# A nanobody against a HicB-like antitoxin

The surface covered by the nanobody ran across a small β-sheet, its adjoining loops and one side of a helix. It belonged to a HicB-like antitoxin domain-containing protein from Alphaproteobacteria. All structures and binding outcomes described here came from computational prediction, not from experiment.

Target sequence: MKRRYPAIIDREGAVFGIHFPDFPGCVSVGSSVEEAIDNGAEALSGHIALMTADRDPLPAATPLERIERDPEIDIVLATLVEVVVPGPVKRINVTLDESLIEEIDAVAKNRSGFLANAARAALGRHRKEA

Starting nanobody sequence: QVQLQESGGGLVQPGGSLRLSCAASGRLSGNYAMSWFRQAPGKEREFVATANWITGETFYADSVQGRFTVSRDNAKNTVYLQMNSLKPEDTAVYYCAIIRRLSPYSARFYWGQGTQVTVSS

Here is the predicted structure of the unmutated complex.
């Protein structure tokens, strides 16, 4: 599931910072706008993963038009950054070969987690083939 | 007010190693990343490495990936830059920086004074 959150890119000389109004502590840097955005997107993904692991709800995105400018900060760009977020989970029942279930249980701490990761990997290969 | 103090710079031969330290003083909670930048003579200050304080994630410039490692000691409010396989191109003043969120819509850089690293035969 993909969501978009506003990011603010600011400049001090030849260096760039990025931060996300909706995610306190999610900040990063770079030597260009592109590098700051790339580093920021990875930081946001990690921040969301940590919040999800702690079962913290994700904030609603602040609209870009509500971003306030600080006249003492050289804001270069306010933009949307797309991130993959964990979707809502549903309990489903599946039927699998009994020996396959035993193989999964032998290597995985969490059967559902193993299956979810396998499904994501398979979907990733499918998209690249399309 | 946050103050940053770098240390560990010096002269080293190509292929050598150095470990830089950046100690932060003042009240630091939540909303920052600690980063290393460098500036060679006649060049702009450029990104080297960063560590996010909350997640512990680290990111590196392509030119140092695999050679430099950033780490932190939470008890000492200190970030380190381990520099291995040093090259003459790594010669620069190395700056520690914090980017810290002041409000939902603003952030600011705070800089140390820098430490000189010279890689030369």

Residues are numbered sequentially along each chain, without an antibody numbering scheme. Every mutation was in the nanobody, and each design was built on and compared with the current lead, initially the starting sequence.

## The helix and the sheet face

The first design carried p.Thr55His in CDR2, where threonine had rested against His47 of the target helix. Predicted affinity fell. The histidine touched target Leu50 instead, and binder Ile54 lost its contact with target Gly25, suggesting that the bulkier ring had displaced the loop tip.

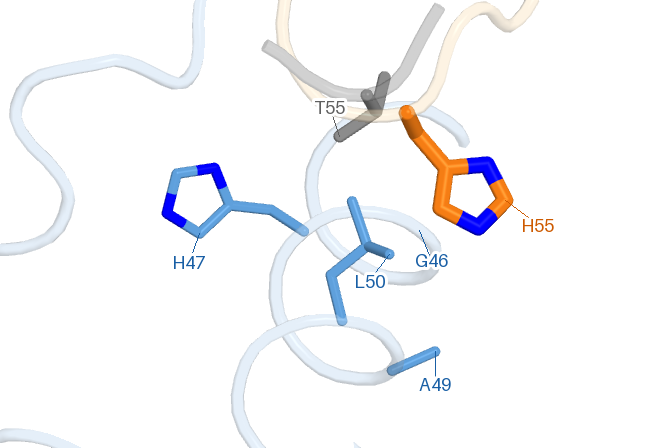
The p.Thr55His site near target His47 and Leu50, with the old side chain gray, the new one orange and target residues blue. Only one of the repeated predictions is pictured each time, with dashes for its possible hydrogen bonds; a bond that most other predictions lack is treated as absent in the text.

In CDR3, p.Phe109Ser replaced a ring that lay across target Glu12, Val15, Phe16, Gly17 and Val29. The result was a large predicted loss, and no reliable complex could be modelled. Serine was probably too small and polar to cover this mostly nonpolar patch.

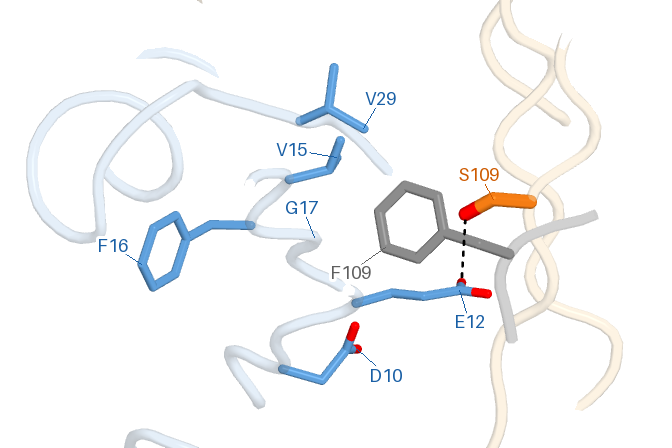
The p.Phe109Ser site with target Glu12, Val15, Phe16, Gly17 and Val29.

## The target's loops and acidic edge

One design combined p.Asn31Ser, p.Phe59Leu, p.Arg101Gln and p.Arg108Met. On the target, Asn31 had touched Pro24 and Gly25, and Phe59 had covered Glu42 and Ala43. Arg101 had lain against His19, Pro21 and Pro24, hydrogen bonding to the backbone of Phe20 and Pro21, while Arg108 had paired with Glu72 and touched Ile73.

Together the mutations were predicted to be neutral. Ser31 kept only target Gly25, Leu59 met Asn39 and Glu42, and Gln101 touched His19 and bonded to the Gly25 backbone. Met108 found no stable partner, and binder Glu57 came close to the like-charged target Glu42. Gains and losses may have cancelled.

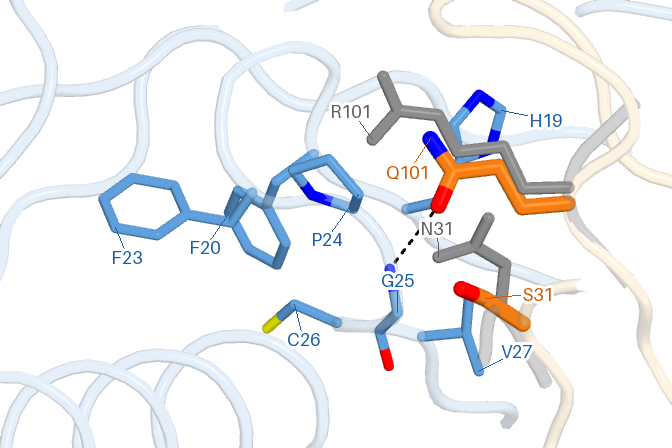
The p.Arg101Gln and p.Asn31Ser sites with target His19, Phe20, Pro24 and Gly25.

The mutation p.Ala107Thr enlarged a CDR3 residue that sat against target His19. It was predicted to be deleterious, although threonine kept that contact and added a hydrogen bond to target Asp10. The contacts did not explain the loss; a β-branched side chain may have fitted poorly here.

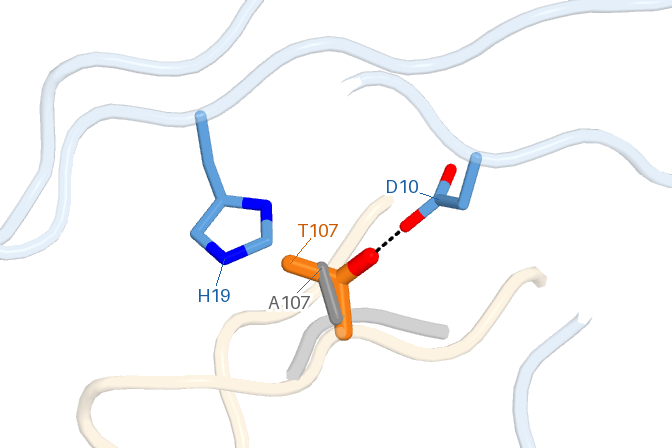
The p.Ala107Thr site with target Asp10 and His19.

Next came p.Ile99Val, p.Arg101Ser, p.Ser103Thr and p.Arg108Thr together. Ile99 had touched target Val29 and Ser103 had grazed His19, while the arginines had held the Pro21 loop and Glu72. Predicted affinity fell sharply, leaving no dependable binding mode. Shortening several contacting side chains at once probably undermined CDR3, though no single mutation could be blamed.

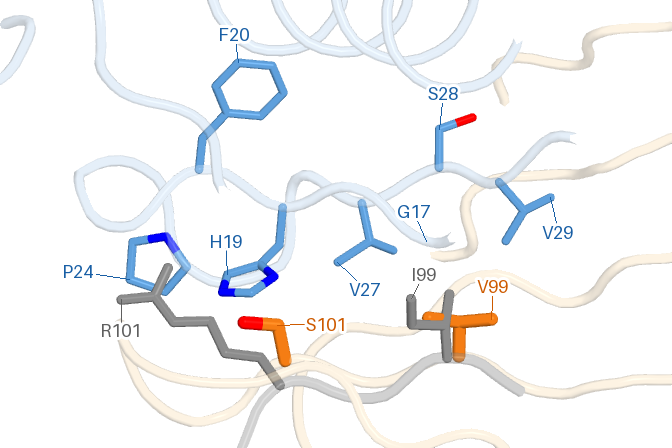
The p.Arg101Ser and p.Ile99Val sites with target His19, Phe20, Pro24 and Val29.

In CDR1, p.Asn31Arg put a long, charged residue where asparagine had met target Pro24 and Gly25. Predicted affinity was essentially unchanged. Arginine touched the same residues, and its charge apparently found nothing to pair with.

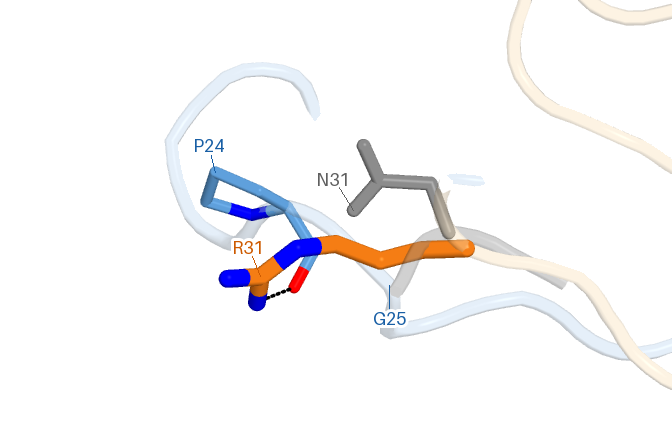
The p.Asn31Arg site with target Pro24 and Gly25.

Beside it, p.Gly30Leu altered a position with no lasting contact with the target. This too was predicted to be neutral. Leucine only brushed target Gly25, probably burying too little surface to matter.

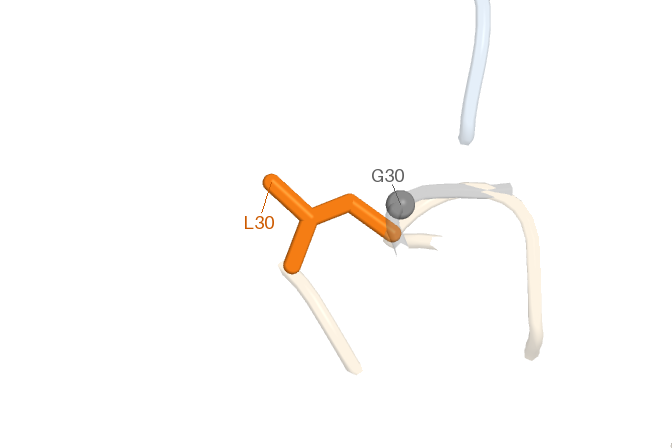
The p.Gly30Leu site, with no target residue near enough to be drawn.

With p.Arg108Phe, an aromatic ring replaced the arginine that had formed a salt bridge with target Glu72 and touched Ile73. A large predicted loss followed. Phenylalanine made no stable contact, suggesting that this acidic edge favored a positive charge. Methionine had also broken the bridge in the earlier neutral combination, where other mutations may have compensated.

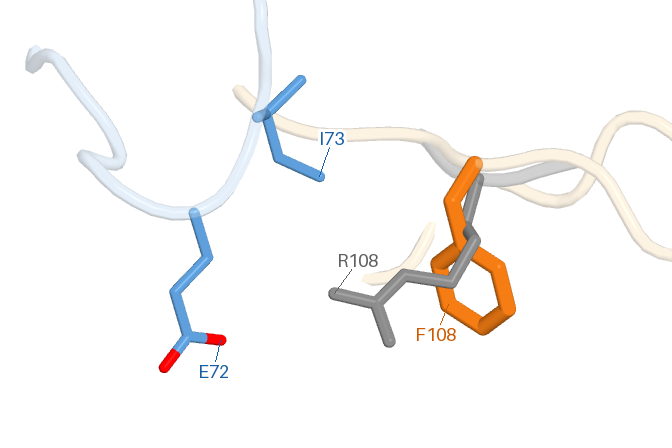
The p.Arg108Phe site with target Glu72 and Ile73.

## CDR3 around target His19

The mutation p.Arg101Gln was then made alone, removing the arginine that had lain along target His19, Pro21 and Pro24 and bonded to the Phe20 and Pro21 backbone. Predicted affinity rose, and this design became the current lead. Glutamine stayed against His19 and hydrogen bonded to the Gly25 backbone. Binder Pro104 also gained a backbone hydrogen bond to target His19 and a contact with Pro21, so the shorter amide may have let CDR3 settle closer.

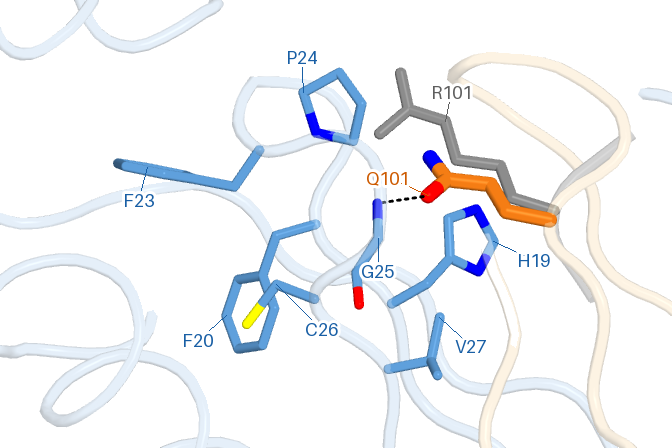
The p.Arg101Gln site with target His19, Phe20, Pro24 and Gly25.

On this background, p.Phe109Glu exchanged the ring covering target Glu12, Val15, Phe16, Gly17 and Val29 for a carboxylate. It was predicted to be strongly deleterious, and the model could not place the nanobody with confidence. Like serine, glutamate presumably failed to cover the nonpolar patch, and it may also have been repelled by target Glu12.

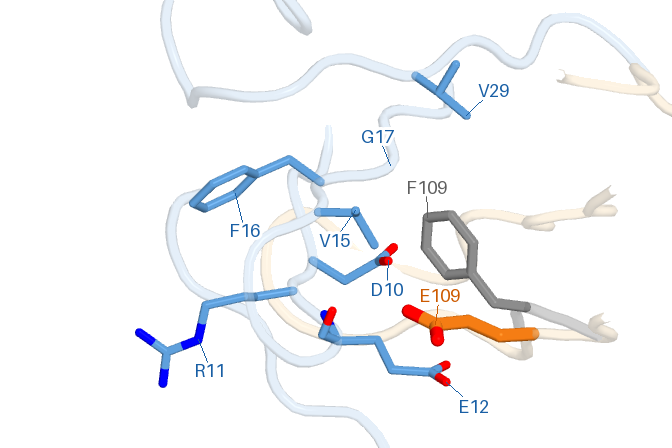
The p.Phe109Glu variant laid onto the earlier design's pose, with target Glu12, Val15 and Val29.

At the CDR3 tip, p.Tyr105Lys replaced a ring nestled among target Ile8, Pro21, Ile67 and Glu68. The outcome was a predicted loss. Lysine lay along target Glu68, Arg69 and Asp70, and binder Ile99 picked up target Val27. Nearby acids evidently did not make up for leaving the hydrophobic pocket.

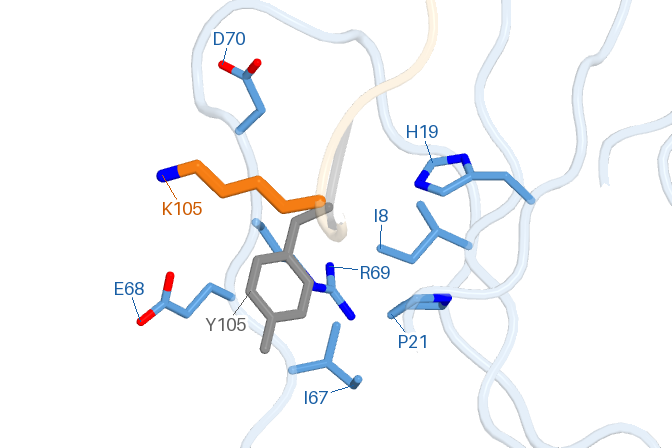
The p.Tyr105Lys site with target Ile8, Pro21, Ile67, Glu68 and Asp70.

The design with p.Ala107Gln revisited the alanine beside target His19. Predicted affinity held steady. Glutamine retained His19 and hydrogen bonded to target Asp10; binder Gln101 gained target Val27, while binder Phe109 lost target Phe16. Since threonine had also bonded to Asp10 without a predicted gain, that bond seemed worth little from this position.

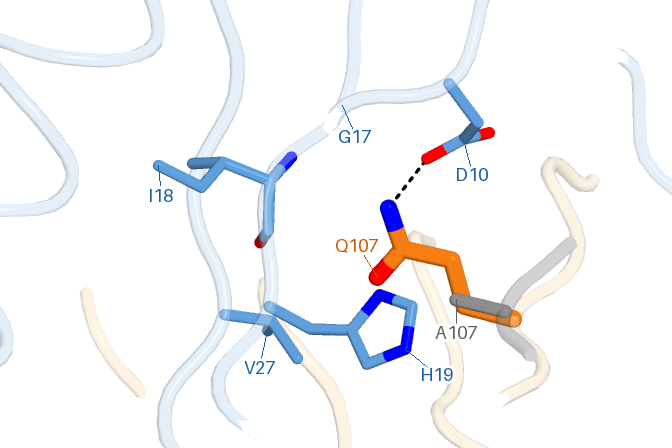
The p.Ala107Gln site with target Asp10 and His19.

## The sheet beneath CDR3

At the base of CDR3, p.Ile99Tyr changed a residue that had touched only target Val29. It produced a large predicted gain and joined Gln101 in the current lead. Tyrosine stretched over target Asp10, Gly17, Ile18, Val27 and Val29, with hydrogen bonds to Asp10 and His19. Because Gly17 has no side chain, it probably left a hollow that the ring could fill while the hydroxyl reached polar partners beyond.

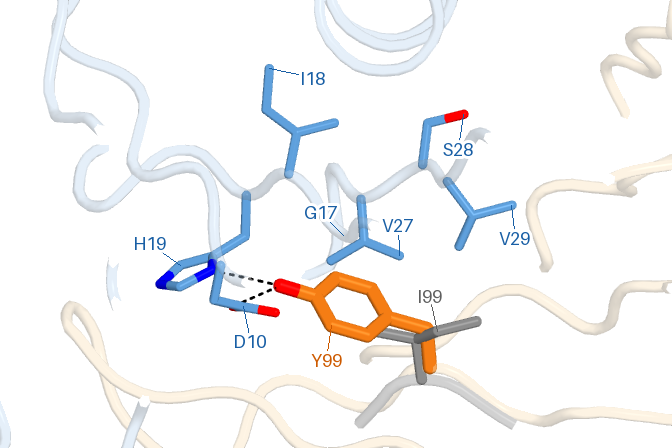
The p.Ile99Tyr site with target Asp10, Gly17, His19, Val27 and Val29.

The mutation p.Tyr99Gly then removed that side chain, with its cover of the sheet and its bonds to target Asp10 and His19. Predicted affinity dropped steeply, and no trustworthy complex emerged. Glycine likely left a cavity and loosened the base of the loop.

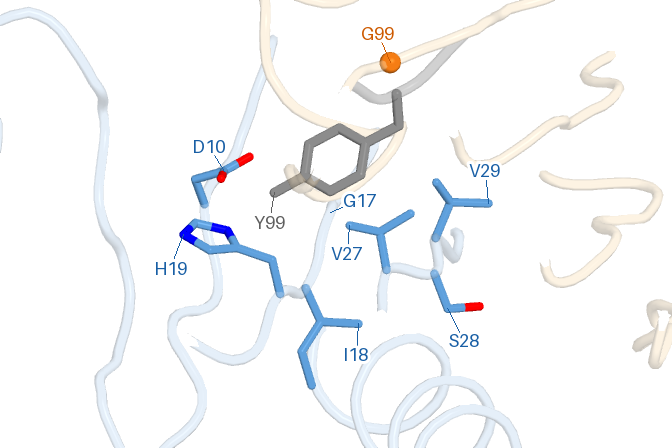
The p.Tyr99Gly variant laid onto the earlier design's pose, with target Asp10, Gly17, His19 and Val29.

## CDR1, CDR2 and the helix-side rim

In CDR1, p.Tyr32Glu replaced a tyrosine that only skimmed target Val27. The change was predicted to be neutral. Glutamate made the same marginal contact, suggesting that this position contributed little to recognition.

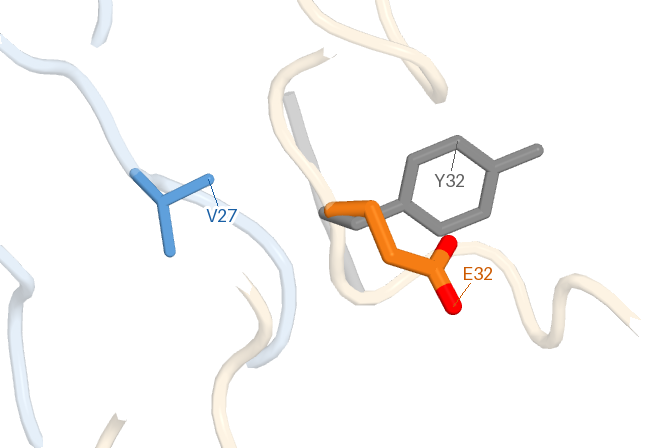
The p.Tyr32Glu site with target Val27.

Another design brought together p.Ser35Thr, p.Asn52Trp, p.Ile54Val and p.Tyr105Thr. On the target, Ser35 had grazed Val29, Asn52 had hydrogen bonded to the Gly25 and Val27 backbone, and Ile54 had touched Gly25 and His47. Tyr105 had occupied the pocket of Ile8, Pro21, Ile67 and Glu68.

The combination gave a large predicted loss. Thr35 leaned on target Val29, and Trp52 kept the Gly25 bond but not the Val27 bond, meeting Cys26, Gly46 and His47. Val54 shifted to Leu50, and Thr105 retained only Ile8. Binder Thr50 lost target Val29, and binder Pro104 lost its bond to His19. A crowded CDR2 and an underfilled pocket were both plausible causes, but could not be separated.

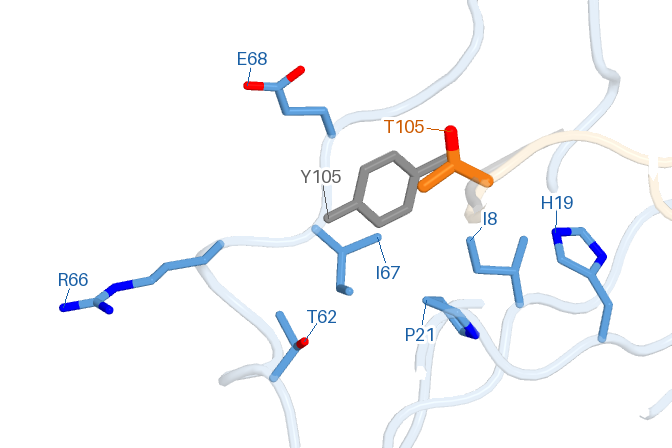
The p.Tyr105Thr site with target Ile8, Pro21, Ile67 and Glu68.

The mutations p.Gly30Ser, p.Trp53Phe, p.Glu57Gln and p.Arg100Ser were also made together. Gly30 had by now come just within reach of target Gly25, and Glu57 had skirted target Glu42, Ala43 and Gly46. Neither Trp53 nor Arg100 had a stable partner.

The set was predicted to be beneficial and was carried forward. Gln57 hydrogen bonded to the backbone of target Glu42, and binder Gln101 added a bond to the target Phe20 backbone. Ser30, Phe53 and Ser100 made no lasting contact. Removing a negative charge near Glu42 may have helped, but no design isolated that mutation.

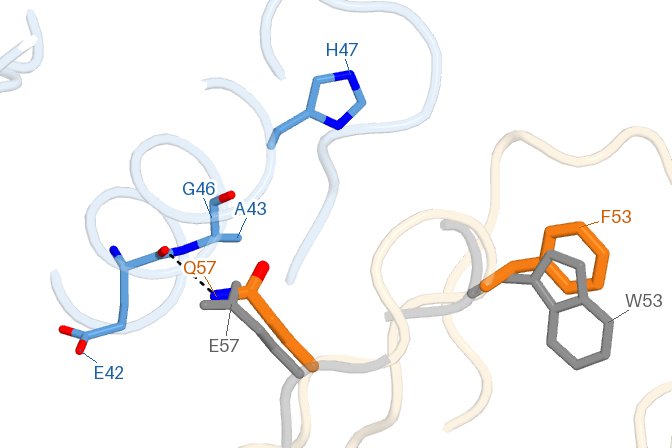
The p.Glu57Gln and p.Trp53Phe sites with target Glu42, Ala43, Gly46 and His47.

## The interface as a whole

That last design was the best overall, with a confidently modelled interface and a large predicted gain over the start. It carried p.Gly30Ser, p.Trp53Phe, p.Glu57Gln, p.Ile99Tyr, p.Arg100Ser and p.Arg101Gln.

Final nanobody sequence: QVQLQESGGGLVQPGGSLRLSCAASGRLSSNYAMSWFRQAPGKEREFVATANFITGQTFYADSVQGRFTVSRDNAKNTVYLQMNSLKPEDTAVYYCAIYSQLSPYSARFYWGQGTQVTVSS

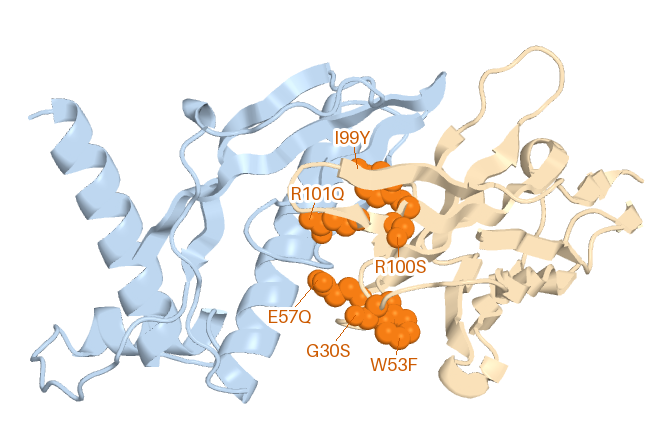
The final complex, with the target pale blue, the nanobody pale orange and side chains that differ from the start as orange spheres.

The predictions favored aromatic side chains at three CDR3 positions. Tyr99 covered the sheet over target Gly17 while bonding to Asp10 and His19, Phe109 covered the patch around Val15 and Val29, and Tyr105 filled the pocket of Ile8, Pro21 and Ile67. Around them, the models preferred glutamine at binder position 101, facing the target backbone, and arginine at 108, facing Glu72. In CDR2, Asn52, Ile54 and Thr55 were best retained, and a neutral amide at 57 appeared to suit the acidic helix, though only position 55 was varied alone. Framework residues Phe37, Phe47 and Trp111 extended the contact across the sheet but were never varied.

Binder positions 30 to 32 tolerated the substitutions tried. The changes to avoid, by prediction, were small or charged replacements for the three aromatics, phenylalanine at 108, histidine at 55 and threonine at 107.